# Mutational analysis of a nanobody interface with BolA

The target was the DNA-binding transcriptional regulator BolA from Alphaproteobacteria: MSTSTDLFFNRPLAEIINKKLSEALNPSELDIQDQSHLHKGHSEAPETGESHFYILIVSSVFDGMTRVSRQKKVFDILKNELKEKIHALSLKTLTPEEYDSMKS

The starting binder was a nanobody of 120 residues: EVQLVESGGGLVQPGGSLTLSCAASGSISSDANNAWYRQAPGKKRELVAGIYILDRTYYMDSVKGRFTISRDNAKNSVYLQMNSLRAEDTAVYYCAAFDWDFPLGPSTYWGQGTLVTVSS

In silico complex, binder last:
Amino acid sequence: MSTSTDLFFNRPLAEIINKKLSEALNPSELDIQDQSHLHKGHSEAPETGESHFYILIVSSVFDGMTRVSRQKKVFDILKNELKEKIHALSLKTLTPEEYDSMKS
Amino acid sequence: EVQLVESGGGLVQPGGSLTLSCAASGSISSDANNAWYRQAPGKKRELVAGIYILDRTYYMDSVKGRFTISRDNAKNSVYLQMNSLRAEDTAVYYCAAFDWDFPLGPSTYWGQGTLVTVSS
Repeated sequence: MSTSTDLFFNRPLAEIINKKLSEALNPSELDIQDQSHLHKGHSEAPETGESHFYILIVSSVFDGMTRVSRQKKVFDILKNELKEKIHALSLKTLTPEEYDSMKS
Repeated sequence: EVQLVESGGGLVQPGGSLTLSCAASGSISSDANNAWYRQAPGKKRELVAGIYILDRTYYMDSVKGRFTISRDNAKNSVYLQMNSLRAEDTAVYYCAAFDWDFPLGPSTYWGQGTLVTVSS
């Protein structure tokens, strides 16, 4: 139970992202990594909005959707956070079939 | 392995223009984000402009209206057009790429930098 989600729950933005994506996409895999500190190199003022998130989402909601359509769907779900708090977002949006193929 | 190489830096007078280029060698996902950072001597590296998935852009306040970030996926290149340059724009400019290299995980790539000097 106390896995990667516990690590992210000390960060309100990551918690918001997790909740919104889980509710909207019912993902079979959801991996949210806040890499903001890695990009800055030092403790910086967070008000610069240099948050950098890497998010892997595996969901059957993406079946039959183009990559661009998947990205637009994620952006719509997170539009408030992307407008105000997230500058760099790297996404990997996969169907379960695609995910299984890429693991080998 | 991905390498980013910046070019186009140089000496320019205030009010002048430069175009910075960033060419990637190796494979970067079409989903990657690109950005330009800069670092003046004795100062912290700061985000200047970013171009994100779906071509969404970001500019720091002091460069809005003067700088334009763009990319050409066919040439695997990112550009920063810098107009109306000021002395405070003097810095080493770095290209960055942020990608998810599944199954390896997130990856960040940095160039070695190109010097821009704005001086009369």

The site spanned target strands bearing Y54, L56 and A88 to K92, the loop residue H87, and helical surfaces bearing R67, Q71, F75, Y99 and M102. Residues are numbered sequentially along each chain, without antibody conventions. Every structure and binding outcome described here was predicted by computation, and none was measured. Each variant was built from the best design so far, termed the parent sequence.

## The three CDRs across the strands and helices

The first variant changed I to Q at position 53 in CDR2, where isoleucine lay against target Q71, F75 and L91. Computed against the parent sequence, the mutation was positive for binding and was carried forward. Glutamine kept those neighbors and added a hydrogen bond to the L91 backbone, which may have helped without necessarily being required.

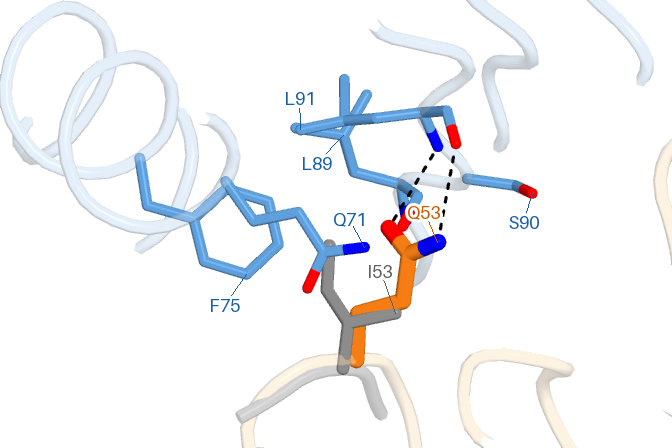
I to Q at position 53, with the old side chain gray, the new one orange, and target residues including Q71, F75 and L91 blue. Dashes in these pictures mark polar contacts in a single prediction; the text counts only contacts that most of the models share.

The next combined D to E at position 31, N to Y at position 33 and F to T at position 102. Binder D31 had formed a salt bridge with target R67 and a hydrogen bond with Q71, while binder N33 grazed target L89 and S90, and binder F102 rested on target L56, Y99 and M102. The prediction: a far worse binder. No reliable pose emerged, leaving the cause unresolved.

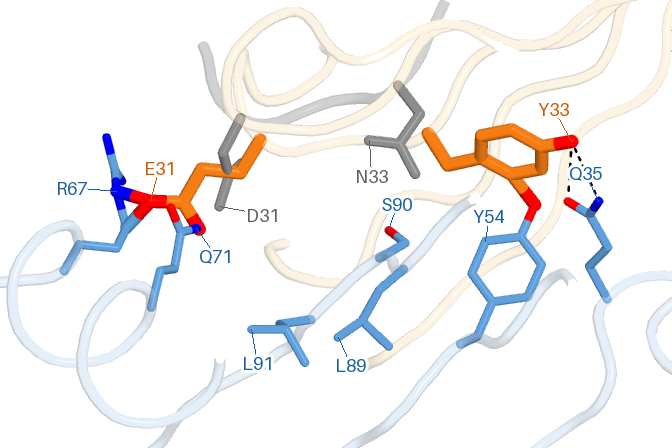
D to E at position 31 and N to Y at position 33, with target R67, Q71, L89 and S90.

The binder was then changed from N to S at position 33, beside target L89 and S90, and from Y to H at position 58, against target H87. No net effect on predicted binding followed. Serine hydrogen-bonded to target S90 and histidine stayed against H87, suggesting that both were adequate substitutes, although the parent sequence was retained.

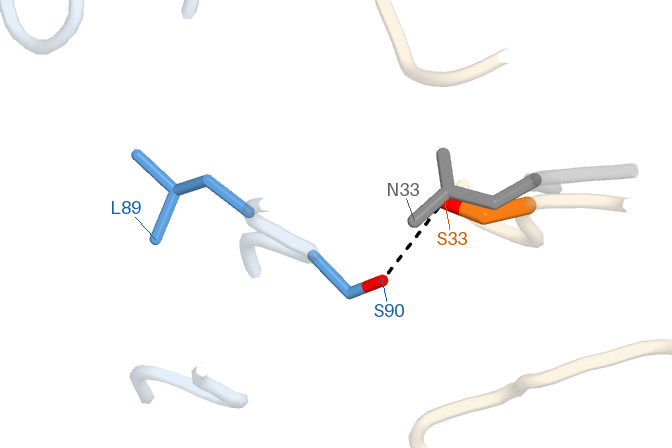
N to S at position 33, with target L89 and S90.

Another variant carried S to D at position 30, Q to L at position 53 and T to V at position 108. The serine had hydrogen-bonded to target R67, the glutamine to the L91 backbone, and the threonine had brushed Y54. It was predicted to bind about as well as the parent sequence. Leucine lost the backbone bond, while aspartate formed a salt bridge with target R67 and valine reached L38, so gains may have offset losses.

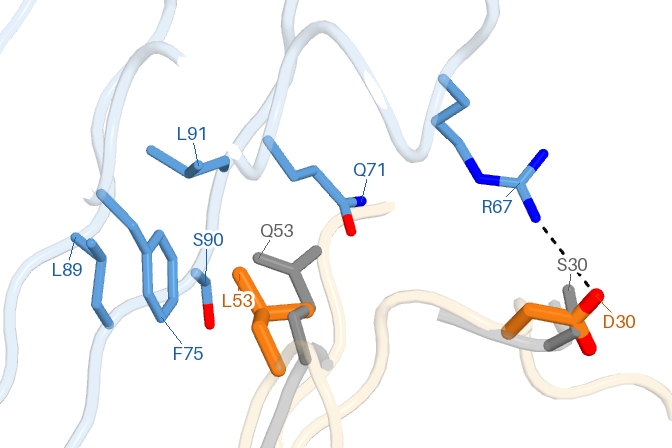
Q to L at position 53 and S to D at position 30, with target R67, Q71, F75 and L91.

## The CDR2 flank and the CDR3 aromatics

D to G at position 55 was combined with Y to H at position 58 and F to S at position 102. The aspartate had lacked a stable partner, the tyrosine had met target H87, and the phenylalanine had covered L56, Y99 and M102. The change hurt predicted binding severely, and the complex could not be modelled with confidence. Since histidine had been tolerated earlier, the other mutations were likelier causes.

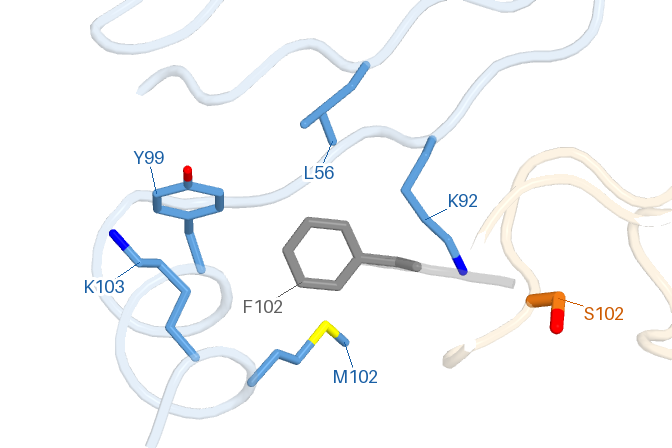
F to S at position 102, overlaid on the earlier pose, with target L56, Y99 and M102.

R to L at position 56 and F to M at position 98 replaced side chains resting on target F75 and Y54, respectively. The computed outcome was flat for binding. Both contacts survived, suggesting that other nonpolar surfaces could serve against these rings.

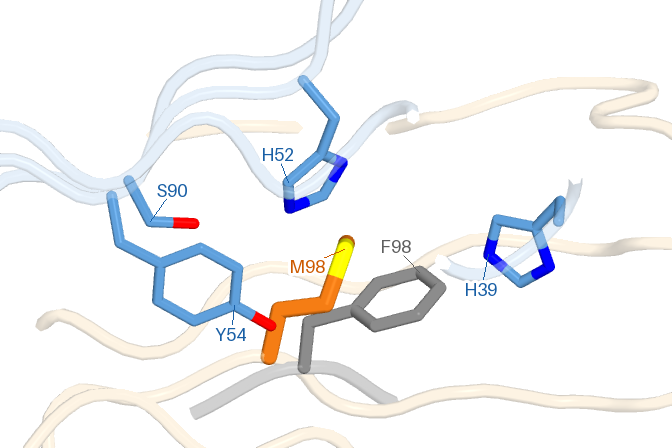
F to M at position 98, with target H39, H52 and Y54.

F to S at position 102 was then made alone, replacing the ring against target L56, Y99 and M102. The prediction: a far worse binder, with no dependable pose. This parent sequence probably relied on a large hydrophobic group covering that patch, which would also account for both earlier variants with small polar residues here.

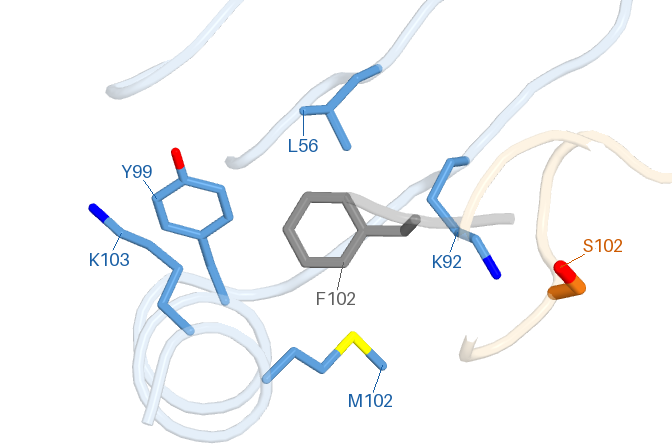
F to S at position 102, superimposed on the earlier pose, with target L56, Y99 and M102.

The binder was next altered by Y to N at position 58, against target H87, and T to I at position 108, at the edge of target Y54. Modelled binding showed no net change. Asparagine hydrogen-bonded to the target H87 backbone and isoleucine reached L38, perhaps compensating for binder Y52 losing its contact with H87.

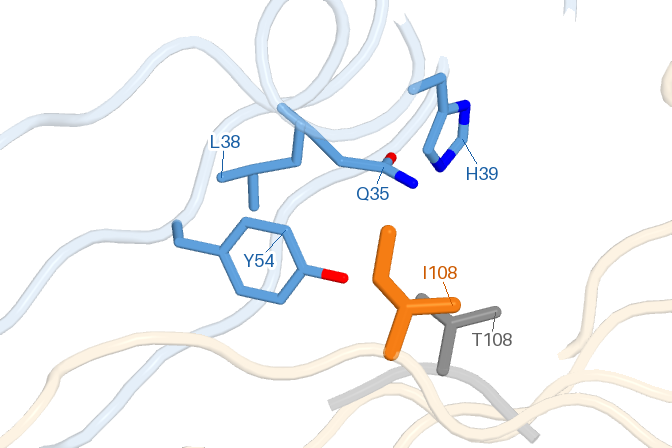
T to I at position 108, with target Q35, L38 and Y54.

## The loop margins and the surfaces around target F75 and Y99

I to L at position 28 in CDR1 and G to R at position 105 in CDR3 replaced residues without persistent target contacts. This variant was predicted to bind far more avidly than the parent sequence and took its place. Neither new residue engaged the target steadily. Instead, binder W100 gained target L91, binder L104 gained target K92 and L94, and binder F102 largely withdrew from target Y99 and M102. CDR3 may have settled differently, but neither mutation could be credited separately.

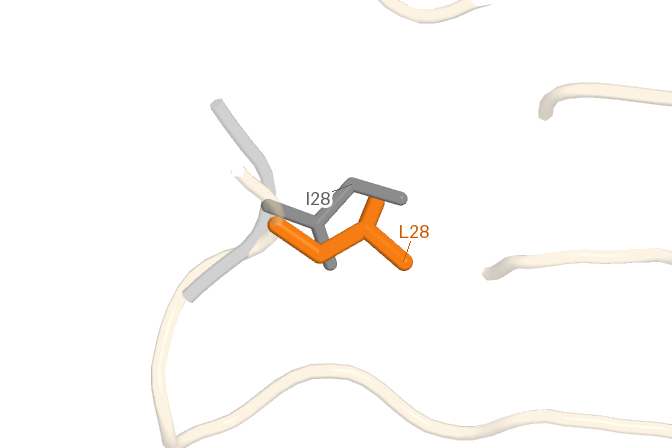
I to L at position 28, with the old binder overlaid on the new pose and no target residue near enough to draw.

The following variant joined S to K at position 30, Y to T at position 52 and L to I at position 54. The serine had hydrogen-bonded to target R67, the tyrosine had covered H87 and A88, and the leucine had contacted V68, Q71, K72 and F75. The change hurt predicted binding. Lysine lay against the like-charged target R67, threonine met F75 instead of H87 and A88, and isoleucine lost V68 and K72. Repulsion and poorer packing were both plausible causes.

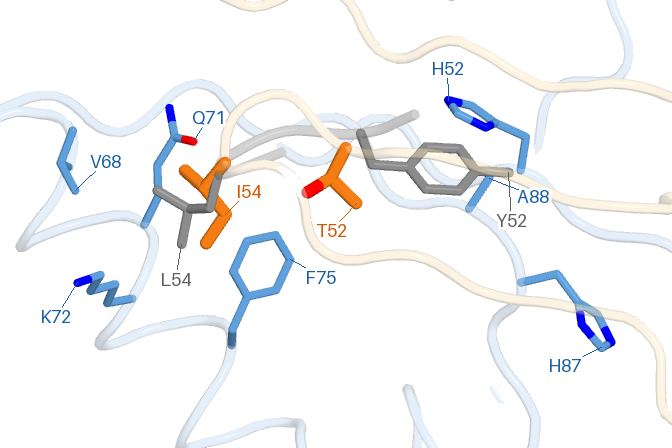
L to I at position 54 and Y to T at position 52, with target V68, K72, F75 and H87.

Q to V at position 53 replaced the partner of the target L91 backbone, while L to F at position 104 altered a contact with target K92, L94, Y99 and M102. Computed against the parent sequence, the pair was flat for binding. Valine kept target Q71, F75 and L91 without the hydrogen bond, and phenylalanine covered much the same patch as leucine. The backbone bond again appeared dispensable, at least alongside other changes.

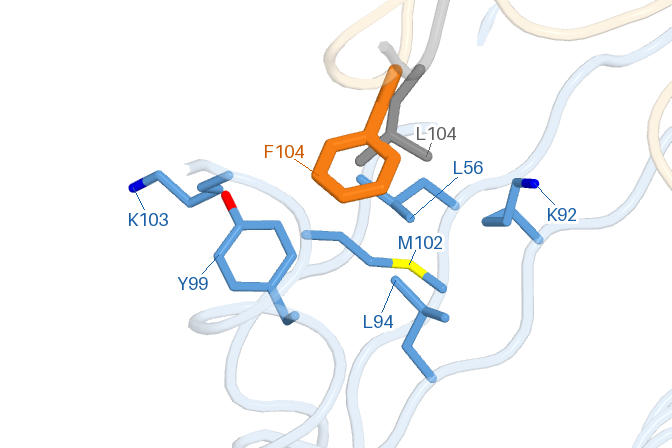
L to F at position 104, with target L56, L94, Y99 and M102.

Next came N to P at position 33, L to M at position 54 and Y to F at position 58. In this parent sequence, the asparagine hydrogen-bonded to the target L89 backbone, the leucine lay along the F75 helix, and the tyrosine met H87. The prediction: a far worse binder. No trustworthy pose remained to explain it, although proline, which donates no hydrogen bond and constrains the backbone, was a reasonable suspect.

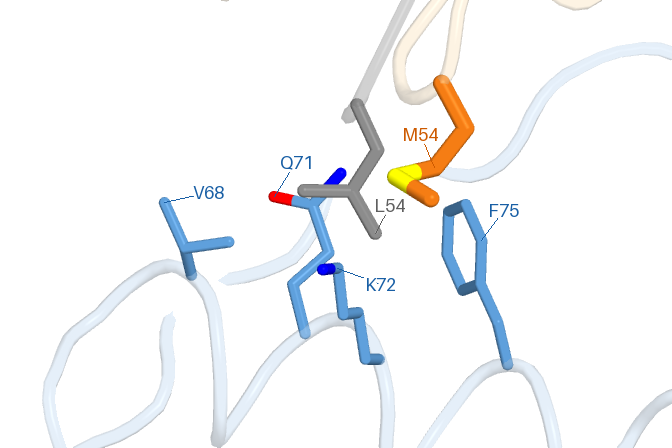
L to M at position 54, with target V68, Q71, K72 and F75.

CDR3 was changed by D to Y at position 101, F to I at position 102 and S to N at position 107. The aspartate had no regular partner, the phenylalanine now only skimmed target M102, and the serine backbone hydrogen-bonded to target Y54. Predicted binding was impaired. The backbone bond persisted and neither tyrosine nor isoleucine held a contact, while binder L47 lost target E50 and binder L104 lost target K92, suggesting an indirect effect.

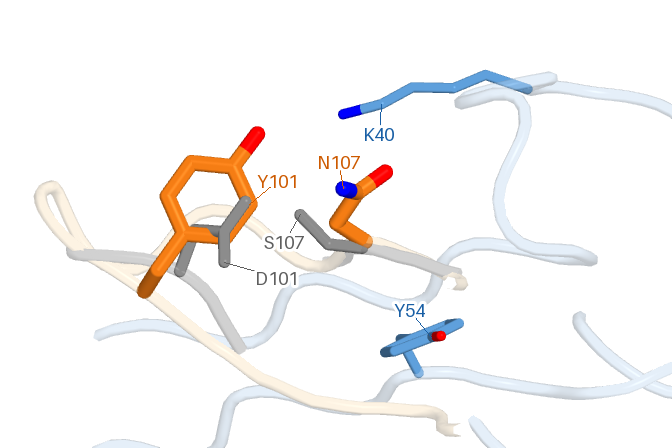
S to N at position 107 and D to Y at position 101, with target K40 and Y54.

## CDR1 and CDR2 beside target H87 and the F75 helix

N to S at position 33 and Y to H at position 58 returned, together with N to M at position 34. Binder N33 had bonded to the target L89 backbone, binder Y58 had leaned on target H87, and binder N34 had no lasting contact. The variant was predicted to bind more avidly and became the parent sequence. Histidine added a hydrogen bond to target H87, serine only grazed L89 and S90, and methionine made no steady contact. Because the serine and histidine pair had earlier been neutral, the gain may have depended on methionine or on the intervening mutations.

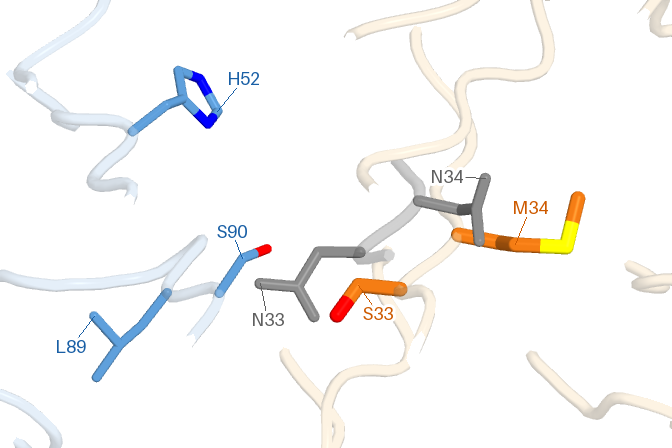
N to S at position 33 and N to M at position 34, with target H52, L89 and S90.

Y to N at position 52 and L to I at position 54 replaced the ring on target H87 and A88 and the leucine along the F75 helix. The change hurt modelled binding. Asparagine met target F75 instead, isoleucine lost V68, and binder H58 lost its hydrogen bond. A new salt bridge from binder R56 to target D76 apparently did not compensate. Positions 52 and 54 had again changed together, so their effects could not be separated.

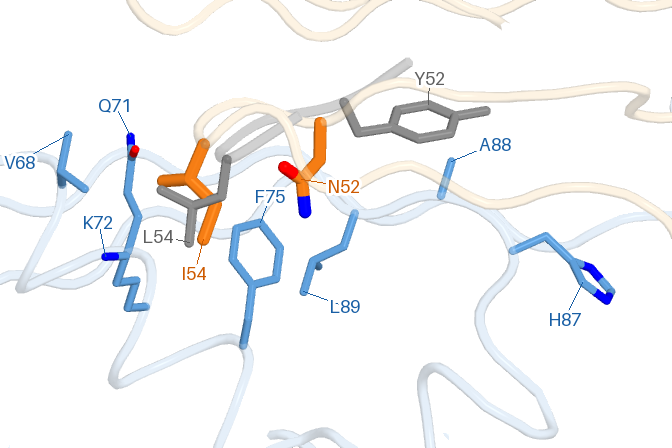
L to I at position 54 and Y to N at position 52, with target V68, F75, H87 and A88.

D to K at position 31 was combined with S to I at position 33 and L to D at position 54. The aspartate had bonded to target R67 and Q71, the serine had brushed L89 and S90, and the leucine had contacted V68, Q71, K72 and F75. The computed outcome was strongly negative for binding, and the binder could not be placed reliably. Positive charge near target R67, crowding at binder position 33 and a carboxylate against nonpolar surface could each have contributed.

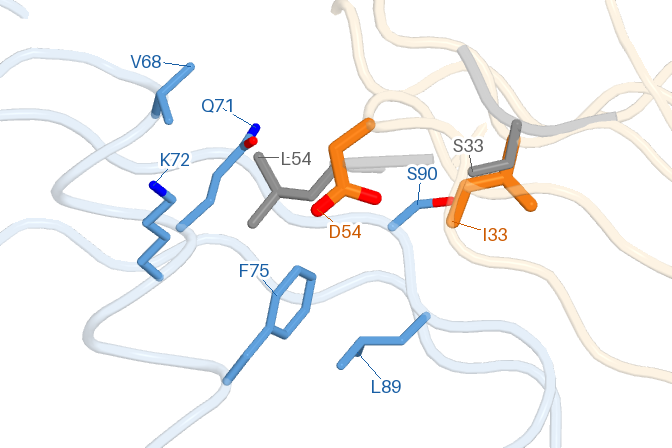
L to D at position 54 and S to I at position 33, overlaid on the earlier pose, with target V68, F75, L89 and S90.

## The interface as a whole

The best design carried I to L at position 28, N to S at position 33, N to M at position 34, I to Q at position 53, Y to H at position 58 and G to R at position 105. Its interface was confidently modelled, and it was predicted to bind far better than the starting nanobody.

Its sequence was: EVQLVESGGGLVQPGGSLTLSCAASGSLSSDASMAWYRQAPGKKRELVAGIYQLDRTHYMDSVKGRFTISRDNAKNSVYLQMNSLRAEDTAVYYCAAFDWDFPLRPSTYWGQGTLVTVSS

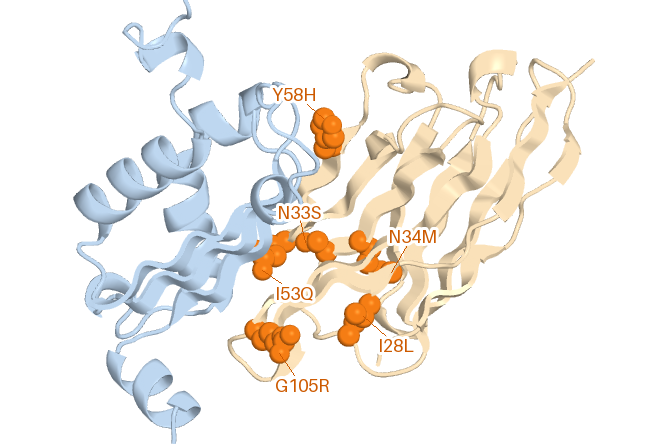
The final complex, with the target pale blue, the binder pale orange and the mutated side chains as orange spheres.

The predictions favored a binder whose CDR3 laid large hydrophobic groups across the target's strands and nearby helix. Binder W100, never varied, covered target Y54 to L56, L91 and K92, while leucine or phenylalanine at position 104 covered target L94, Y99 and M102. Binder L28 and R105 were favored as a pair despite lacking steady contacts. In CDR2, the preferred arrangement placed Y52 and H58 against target H87, and Q53 and L54 against the F75 helix, although positions 53, 56 and 58 tolerated alternatives. In CDR1, it retained acidic D31 opposite target R67 and a small polar residue at position 33.

The clearest change to avoid was a small polar residue at position 102 while that position covered the Y99 patch. On the weaker evidence of combined mutations, the predictions also disfavored bulky residues or proline at position 33, charge reversal at position 31, and replacement of binder Y52 and L54.